Shaping a minibinder against a DUF3347 domain-containing protein

The surface covered by this binder consisted mostly of loops, with a few strand residues alongside, and it mixed methionines, phenylalanines and a proline with several lysines. It belonged to the target, a DUF3347 domain-containing protein from Spirosomataceae.

Target sequence: MKKTIVFAFALLISGVTFAQHEGHNMAAMGVTPVLTAYFKVKNALVASDAKAAASEAKVLSAALKKAGKIVGADAQKSADAIAKASSIDTQRGLLGPLTAAVYAAAKTTKSDSPVYYDFCPMANDNKGGYWLSEKKEIANPYFGDAMLKCGKVKETL

Starting minibinder, 67 residues: MLRKLLEFVERFADHLSPDEEDFDEQYDEMMEYFFKKQGMSEEERREYRRIFDRIRRILRRRKRLEQ

The predicted pose of the binder on its target:
Amino acid sequence: MKKTIVFAFALLISGVTFAQHEGHNMAAMGVTPVLTAYFKVKNALVASDAKAAASEAKVLSAALKKAGKIVGADAQKSADAIAKASSIDTQRGLLGPLTAAVYAAAKTTKSDSPVYYDFCPMANDNKGGYWLSEKKEIANPYFGDAMLKCGKVKETL
Amino acid sequence: MLRKLLEFVERFADHLSPDEEDFDEQYDEMMEYFFKKQGMSEEERREYRRIFDRIRRILRRRKRLEQ
Repeated sequence: MKKTIVFAFALLISGVTFAQHEGHNMAAMGVTPVLTAYFKVKNALVASDAKAAASEAKVLSAALKKAGKIVGADAQKSADAIAKASSIDTQRGLLGPLTAAVYAAAKTTKSDSPVYYDFCPMANDNKGGYWLSEKKEIANPYFGDAMLKCGKVKETL
Repeated sequence: MLRKLLEFVERFADHLSPDEEDFDEQYDEMMEYFFKKQGMSEEERREYRRIFDRIRRILRRRKRLEQ
């Protein structure tokens, strides 16, 4: 009875721990690195720094490749285009599609820290624009200093 | 120009903060962005700032009544 309980307990712990670690590690290795790199691209756009945005978008592209199908292929396309662009306006035009794909993946993954889903109605020639932020404070990546506080939190993930 | 101004404010109005300090900061940013976008001279900005300030008072009053 004691040996049977210990054996069953060890199997349950090993099975659950292995499945949880494998599942959580794969998702964390996929979505968390993507979010980390995404925030650096977004923050470069807040700073109106096209060179930094392109550089960080290369890091994001690599993270998206490692994430595989967890994040939709449109994210990869947008990240690669941001990395190749020299114009801040071109990069900002690609942030919306990029954000949509990363947002969809982030909704399905539990995070240790809140992720804010923000919106500005004036972005993209008044068509509106979303972004994700690691901070609750509004810092608009579509306008930078031109309209830094344009936005509100629409959802907290 | 007045039509453009009113359309611009209307798009932004629903996103203005209910907090008075944040409201004024957002409104000032919106107004300065409009001046730059339209390429306004300092004389034109002075004239249209008065119009923006009238609209600000209306929108602030409306926000208070909604609370």

All structures and binding outcomes here were computed, and none was tested by experiment. In each round, a script made a pair of replacements in the incumbent, the best binder so far.

Round 1. H15F+Y33I changed a histidine in the binder's first helix and a tyrosine in its second. The starting design had no dependable placement on the target, so their contacts were unknown. The pair was predicted to diminish binding. The variant could not be placed either, leaving the loss unexplained.

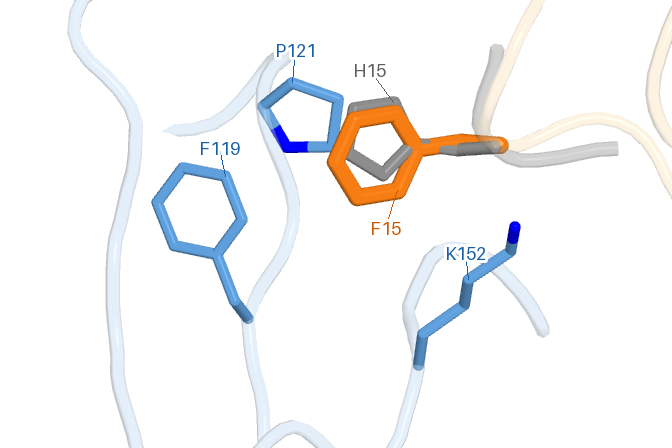
H15F is shown with target F119, P121 and K152, with the old side chain in gray, the new one in orange and target residues in blue. These views use one predicted model apiece and draw its polar contacts as dashes; the text goes by what most predictions agree on, which may be fewer bonds.

Round 2. E25Y+Q26E put a ring into the second helix and moved a negative charge along by one position. The result was a poorer predicted binder, with a position too uncertain to suggest why.

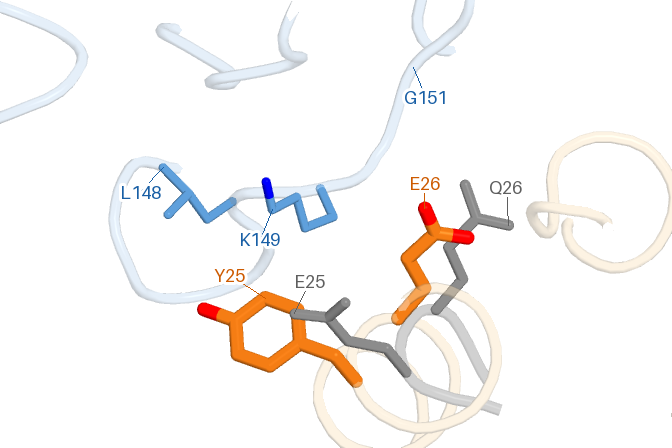
E25Y+Q26E is shown with target L148, K149 and G151.

Round 3. F12V+H15N exchanged two rings in the first helix for smaller side chains. Predicted binding was essentially unchanged. No reliable interface emerged, and the starting design remained the incumbent.

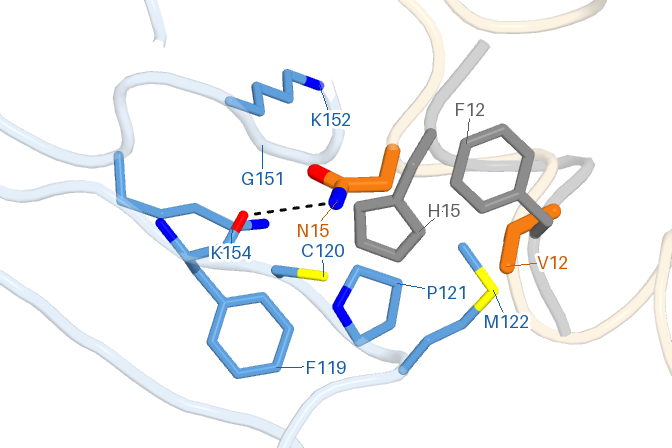
F12V+H15N appears with target residues including P121, M122, G151 and K152.

Round 4. F8L+Y33V turned one aromatic residue aliphatic in each of the first two helices. This was predicted to diminish binding, again without trustworthy contacts to interpret.

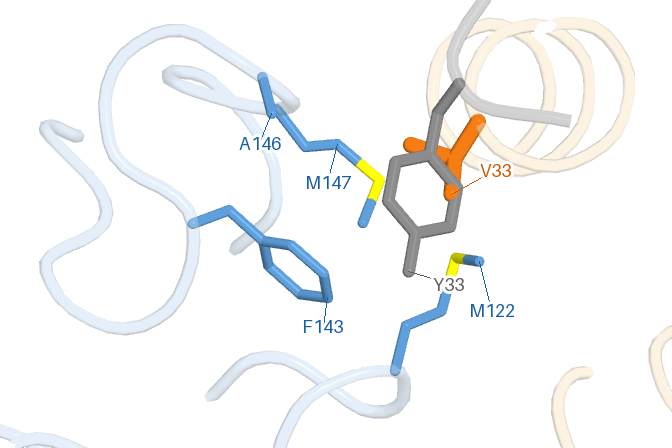
Y33V is shown with target M122, F143, A146 and M147.

Round 5. R11Q+Y33W removed a positive charge from the first helix and enlarged the ring at binder position 33. It made a poorer predicted binder, which still found no definite place on the target.

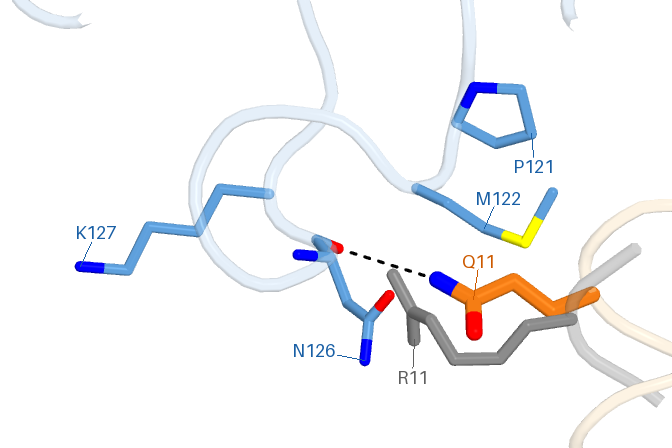
R11Q appears with target P121, M122, N126 and K127.

Round 6. H15T+Q38N put a small, branched residue in the first helix and shortened an amide side chain in the second. The pair was predicted to boost binding greatly, and the variant became the incumbent. The binder now had a defined position, with T15 against target P121 and G151, while N38 made no consistent contact. Threonine plausibly fitted close to proline and glycine where a ring was too bulky, although its effect was not separated from that of Q38N.

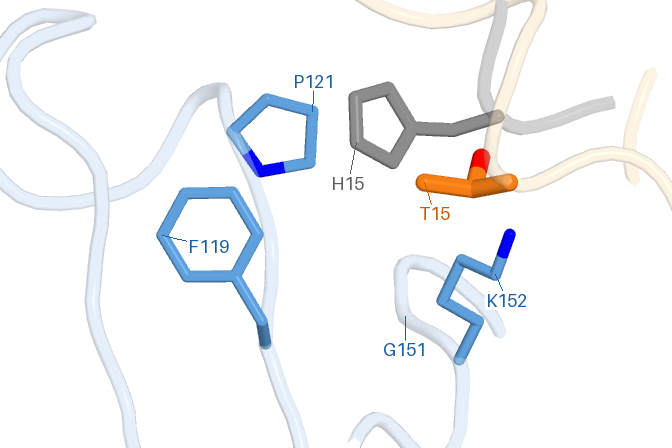
H15T is shown with target F119, P121, G151 and K152.

Round 7. D14R+Y33W replaced an aspartate that grazed target K152 and a tyrosine that lay against target F143 and M147. Predicted binding fell sharply, and the binder's placement became uncertain again. Arginine may have been repelled by the lysine, or tryptophan may have been too large for the tyrosine's site.

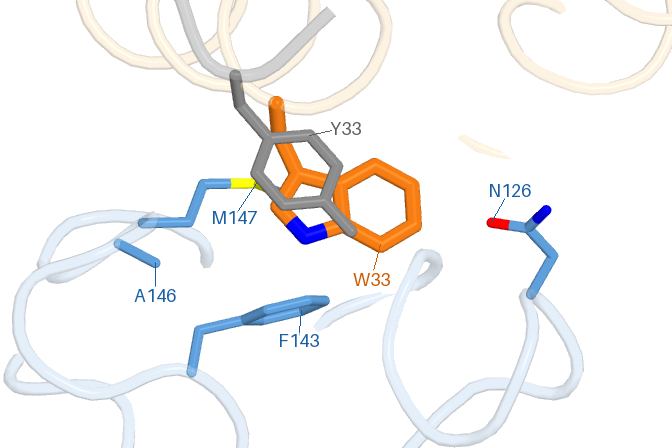
Y33W appears with target N126, F143, A146 and M147.

Round 8. D14N+E25M neutralized two binder acids, one at the fringe of target K152 and the other resting on target K149. The variant was a poorer predicted binder. N14 made a backbone hydrogen bond to K152 and M25 still leaned on K149, but binder F12 lost contact with target C150. Giving up negative charge beside two lysines probably outweighed the new bond.

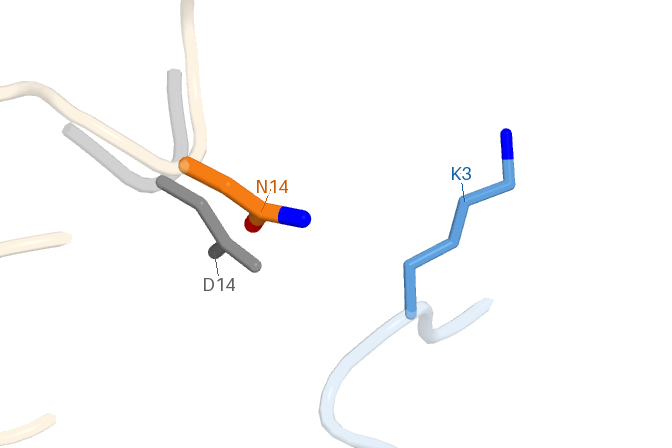
D14N is shown with target K3.

Round 9. E29Y+Y33R altered two residues of the second helix. E29 had lain along target M147, L148 and K149, hydrogen bonding to the backbone of the latter two, while Y33 had covered target F143 and M147. The pair was predicted to diminish binding severely, and no reliable arrangement survived. Tyrosine probably could not reproduce the carboxylate's backbone bonds, and arginine likely suited the nonpolar patch poorly.

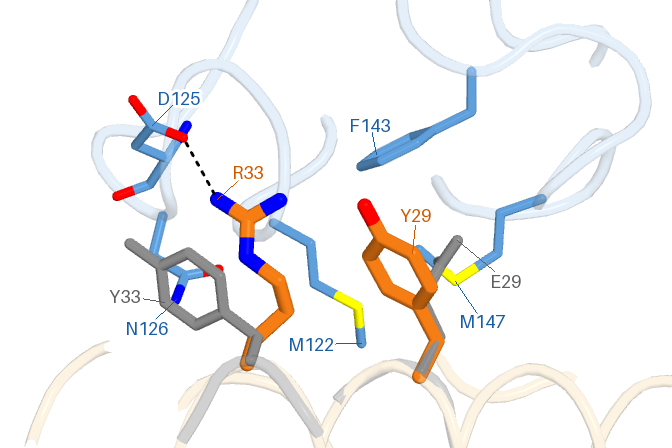
E29Y+Y33R appears with target M122, D125, N126, F143 and M147, with the old binder superimposed on the new pose.

Round 10. F8M+F12Q replaced two phenylalanines that both touched target M122, with F12 also reaching target C150. This gave a better predicted binder, and both replacements were carried forward. M8 and Q12 each kept contact with M122, the C150 contact disappeared, and binder Y33 now reached M122 too. More flexible side chains may have let the helices settle around that methionine, but neither replacement could be credited alone.

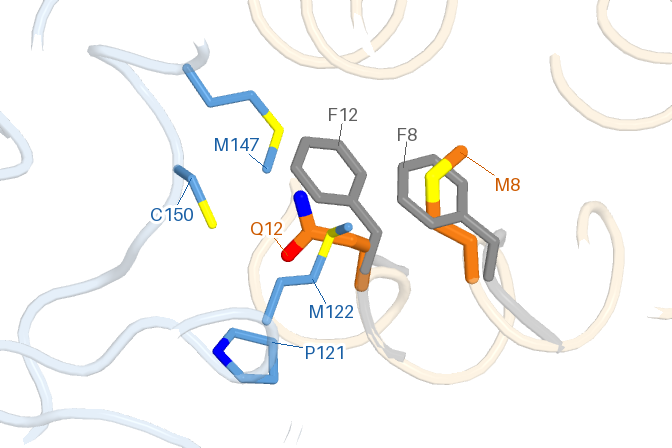
F8M+F12Q is shown with target P121, M122, M147 and C150.

Round 11. Q26F+E29Y put rings in place of two polar residues. Q26 had hydrogen bonded to the target backbone at K149, and E29 at both L148 and K149. The outcome was a far poorer predicted binder with no settled position. As in round 9, losing side chains that bonded to this loop's backbone was a likely cause.

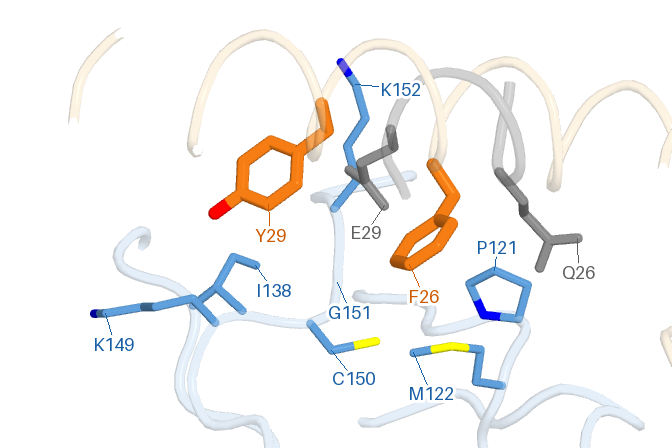
Q26F+E29Y appears with target residues including K149, C150, G151 and K152, with the old binder overlaid on the new pose.

Round 12. Q12Y+P18T changed the glutamine resting on target M122 and a binder loop proline that had no lasting target contact. The pair was predicted to boost binding strongly and passed into the incumbent. Y12 touched both M122 and C150, T18 remained uninvolved, and binder K63 in the third helix came near the like charge of target K152. Tyrosine may have restored the packing that phenylalanine once supplied while offering a polar tip, though the loop replacement could also have helped indirectly.

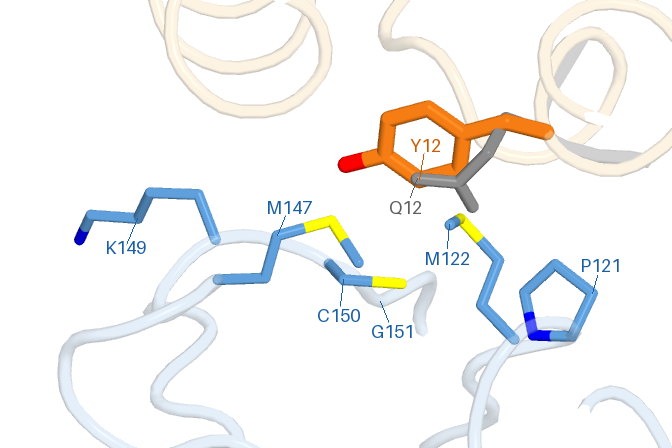
Q12Y is shown with target residues including P121, M122, M147 and C150.

Round 13. T15F+K37Q replaced the threonine against target P121 and G151, along with a lysine that had no regular partner on the target. Predicted binding dropped steeply. F15 met target F119, P121 and K152 but not G151, Q37 stayed out of the interface, and binder Q26 lost a hydrogen bond it had been making to the G151 backbone. The ring may have propped the binder away from the glycine, so touching more residues did not mean fitting better.

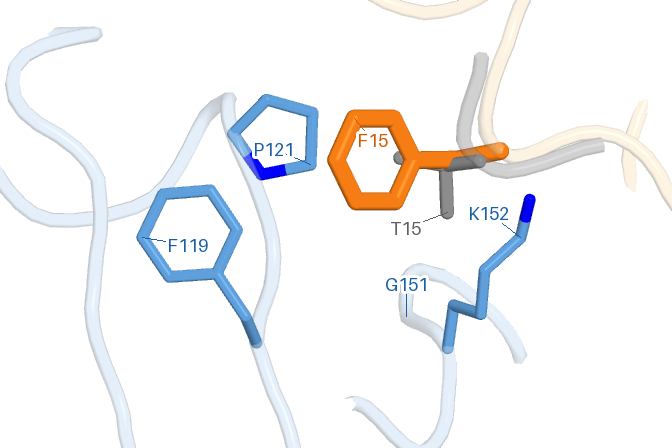
T15F appears with target F119, P121, G151 and K152.

Round 14. R11Y+Y12I changed neighbors in the first helix. R11 had stretched across target P121, M122 and N126, and Y12 across M122 and C150. The variant was a much poorer predicted binder and could not be placed reliably. A rigid ring may have been unable to follow arginine's path, and isoleucine may have lacked tyrosine's reach.

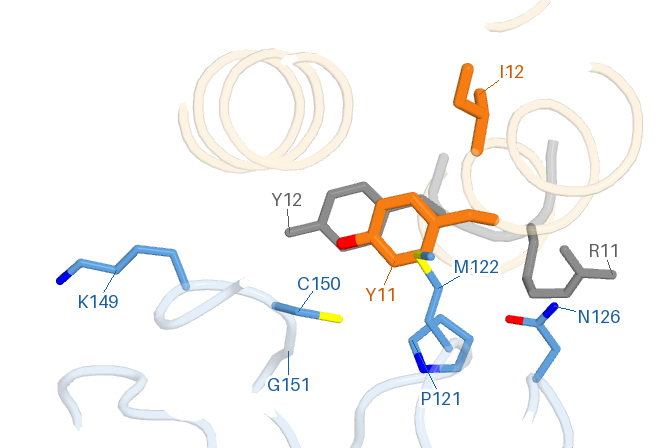
R11Y+Y12I is shown with target residues including P121, M122, N126 and C150.

Round 15. R11S+Y33I shortened that same arginine and the tyrosine seated among target M122, F143, A146 and M147. These replacements were predicted to diminish binding greatly, and the interface became undefined. Both smaller residues probably left gaps around M122.

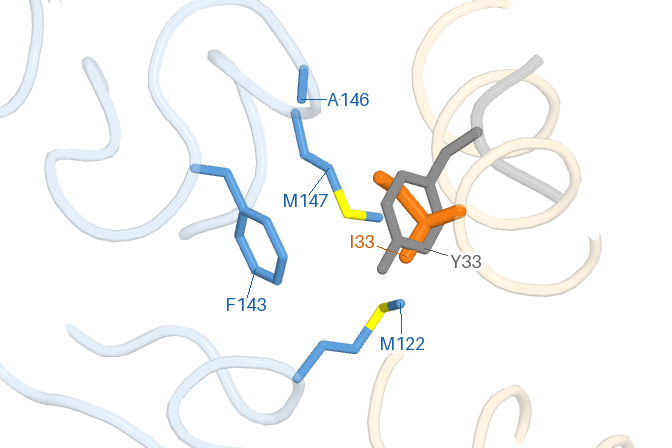
Y33I appears with target M122, F143, A146 and M147.

Round 16. D14Q+E25Y returned to the two acids. By now D14 formed a salt bridge and a backbone hydrogen bond with target K152, while E25 lay against target K149. A far poorer predicted binder resulted. Q14 touched target P121 instead of K152, Y25 stayed on K149, and binder Y12 gained target M147. Binder Q26 lost its packing on K149 and its bond to G151, and binder K63 no longer sat near K152. The lost polar interactions apparently mattered more than the added packing or the relief from charge repulsion.

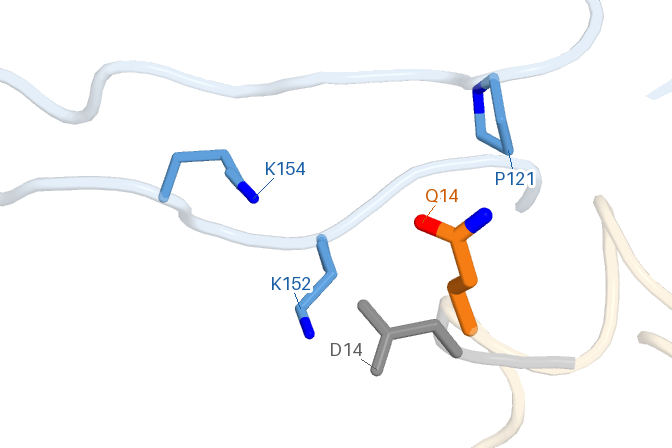
D14Q is shown with target P121, K152 and K154.

Round 17. T15H+M30F restored histidine where threonine met target P121 and G151, and replaced a methionine that only brushed target M147. The pair was predicted to diminish binding sharply. H15 contacted target F119, P121 and K152, just as phenylalanine had. F30 reached target M122, while binder M8, R11 and Y33 all lost it. Either a ring at position 15 again spoiled the close fit, or F30 displaced the methionine's other partners, or perhaps both.

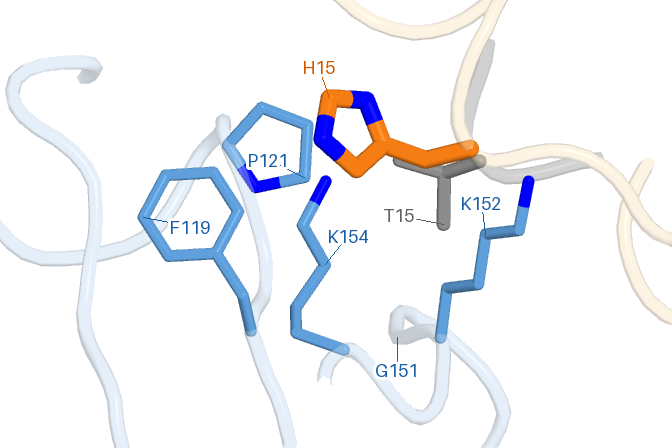
T15H appears with target F119, P121, G151, K152 and K154.

Round 18. R11D+Y33F reversed the charge of the residue spanning target P121, M122 and N126, and removed the hydroxyl from the ring on target M122, F143, A146 and M147. Predicted binding was much weaker. D11 only skimmed P121, whereas F33 kept all of its predecessor's partners except A146. The contacts pointed mainly to the loss of arginine's long side chain, though a role for the hydroxyl could not be excluded.

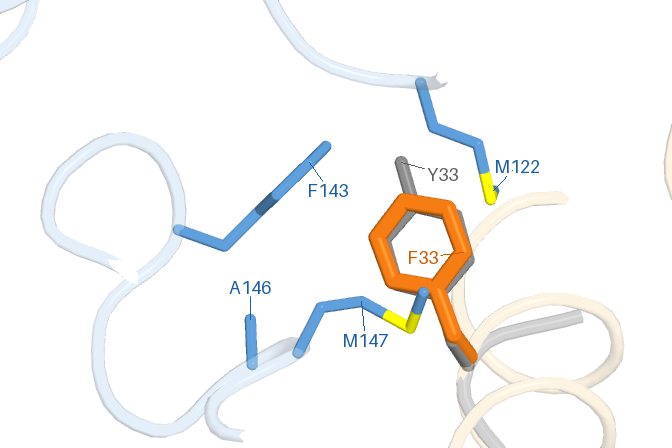
Y33F is shown with target M122, F143, A146 and M147.

Round 19. R11Y+Y12W replaced the arginine on target P121, M122 and N126 and the tyrosine on target M122 and C150. This produced a far poorer predicted binder. Y11 retained only N126, and W12 only M122. Two adjacent bulky rings seemed to follow the surface less closely than a flexible chain beside a single tyrosine.

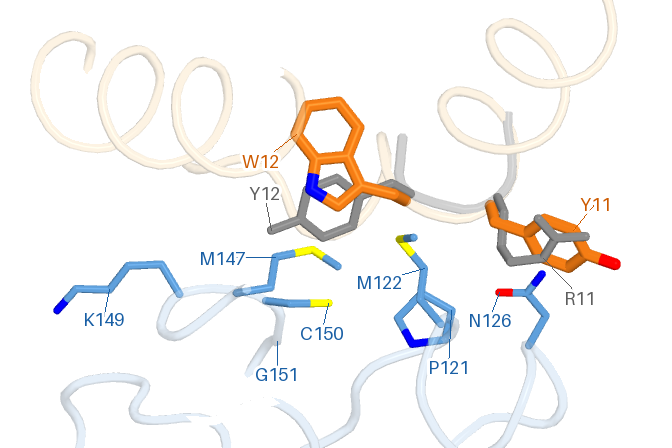
R11Y+Y12W appears with target residues including P121, M122, N126 and C150.

The best design overall was the incumbent from round 12, which differed from the start by F8M+F12Y+H15T+P18T+Q38N. It was a far better predicted binder than the starting design, with a confidently modeled interface.

Final sequence: MLRKLLEMVERYADTLSTDEEDFDEQYDEMMEYFFKKNGMSEEERREYRRIFDRIRRILRRRKRLEQ

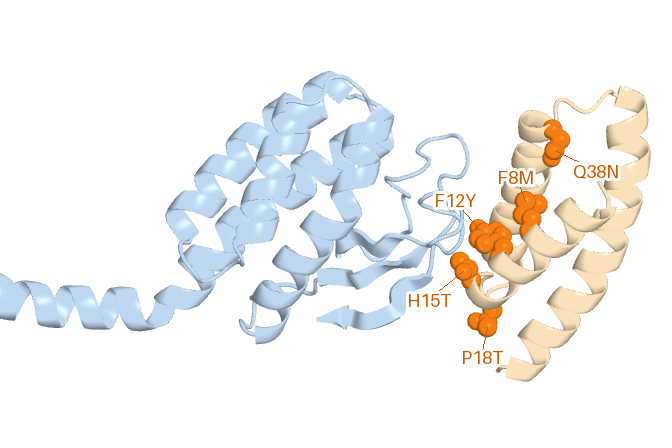
The whole final complex is shown with the target in pale blue, the binder in pale orange and the side chains that differ from the start as orange spheres.

What, then, did this target want from a binder? Because replacements always came in pairs, the preferences of single positions remained inferences. The predictions favored surrounding target M122 from two helices. In the binder's first helix, that meant a flexible nonpolar methionine at position 8, a long arginine at 11 that also reached target P121 and N126, and a tyrosine at 12 extending to target C150. From the second helix, Y33 completed the cluster and covered target F143, A146 and M147.

Around this core, the predictions favored a compact threonine at binder position 15 against target P121 and G151, and acids at 14 and 25 beside target K152 and K149, respectively. They also favored binder Q26 and E29, whose polar ends could hydrogen bond to the target backbone at L148, K149 and G151. They disfavored designs with rings at binder positions 15, 26 or 29, without those acids, with a shorter or aromatic residue at 11, or with any of the tested substitutes for Y33.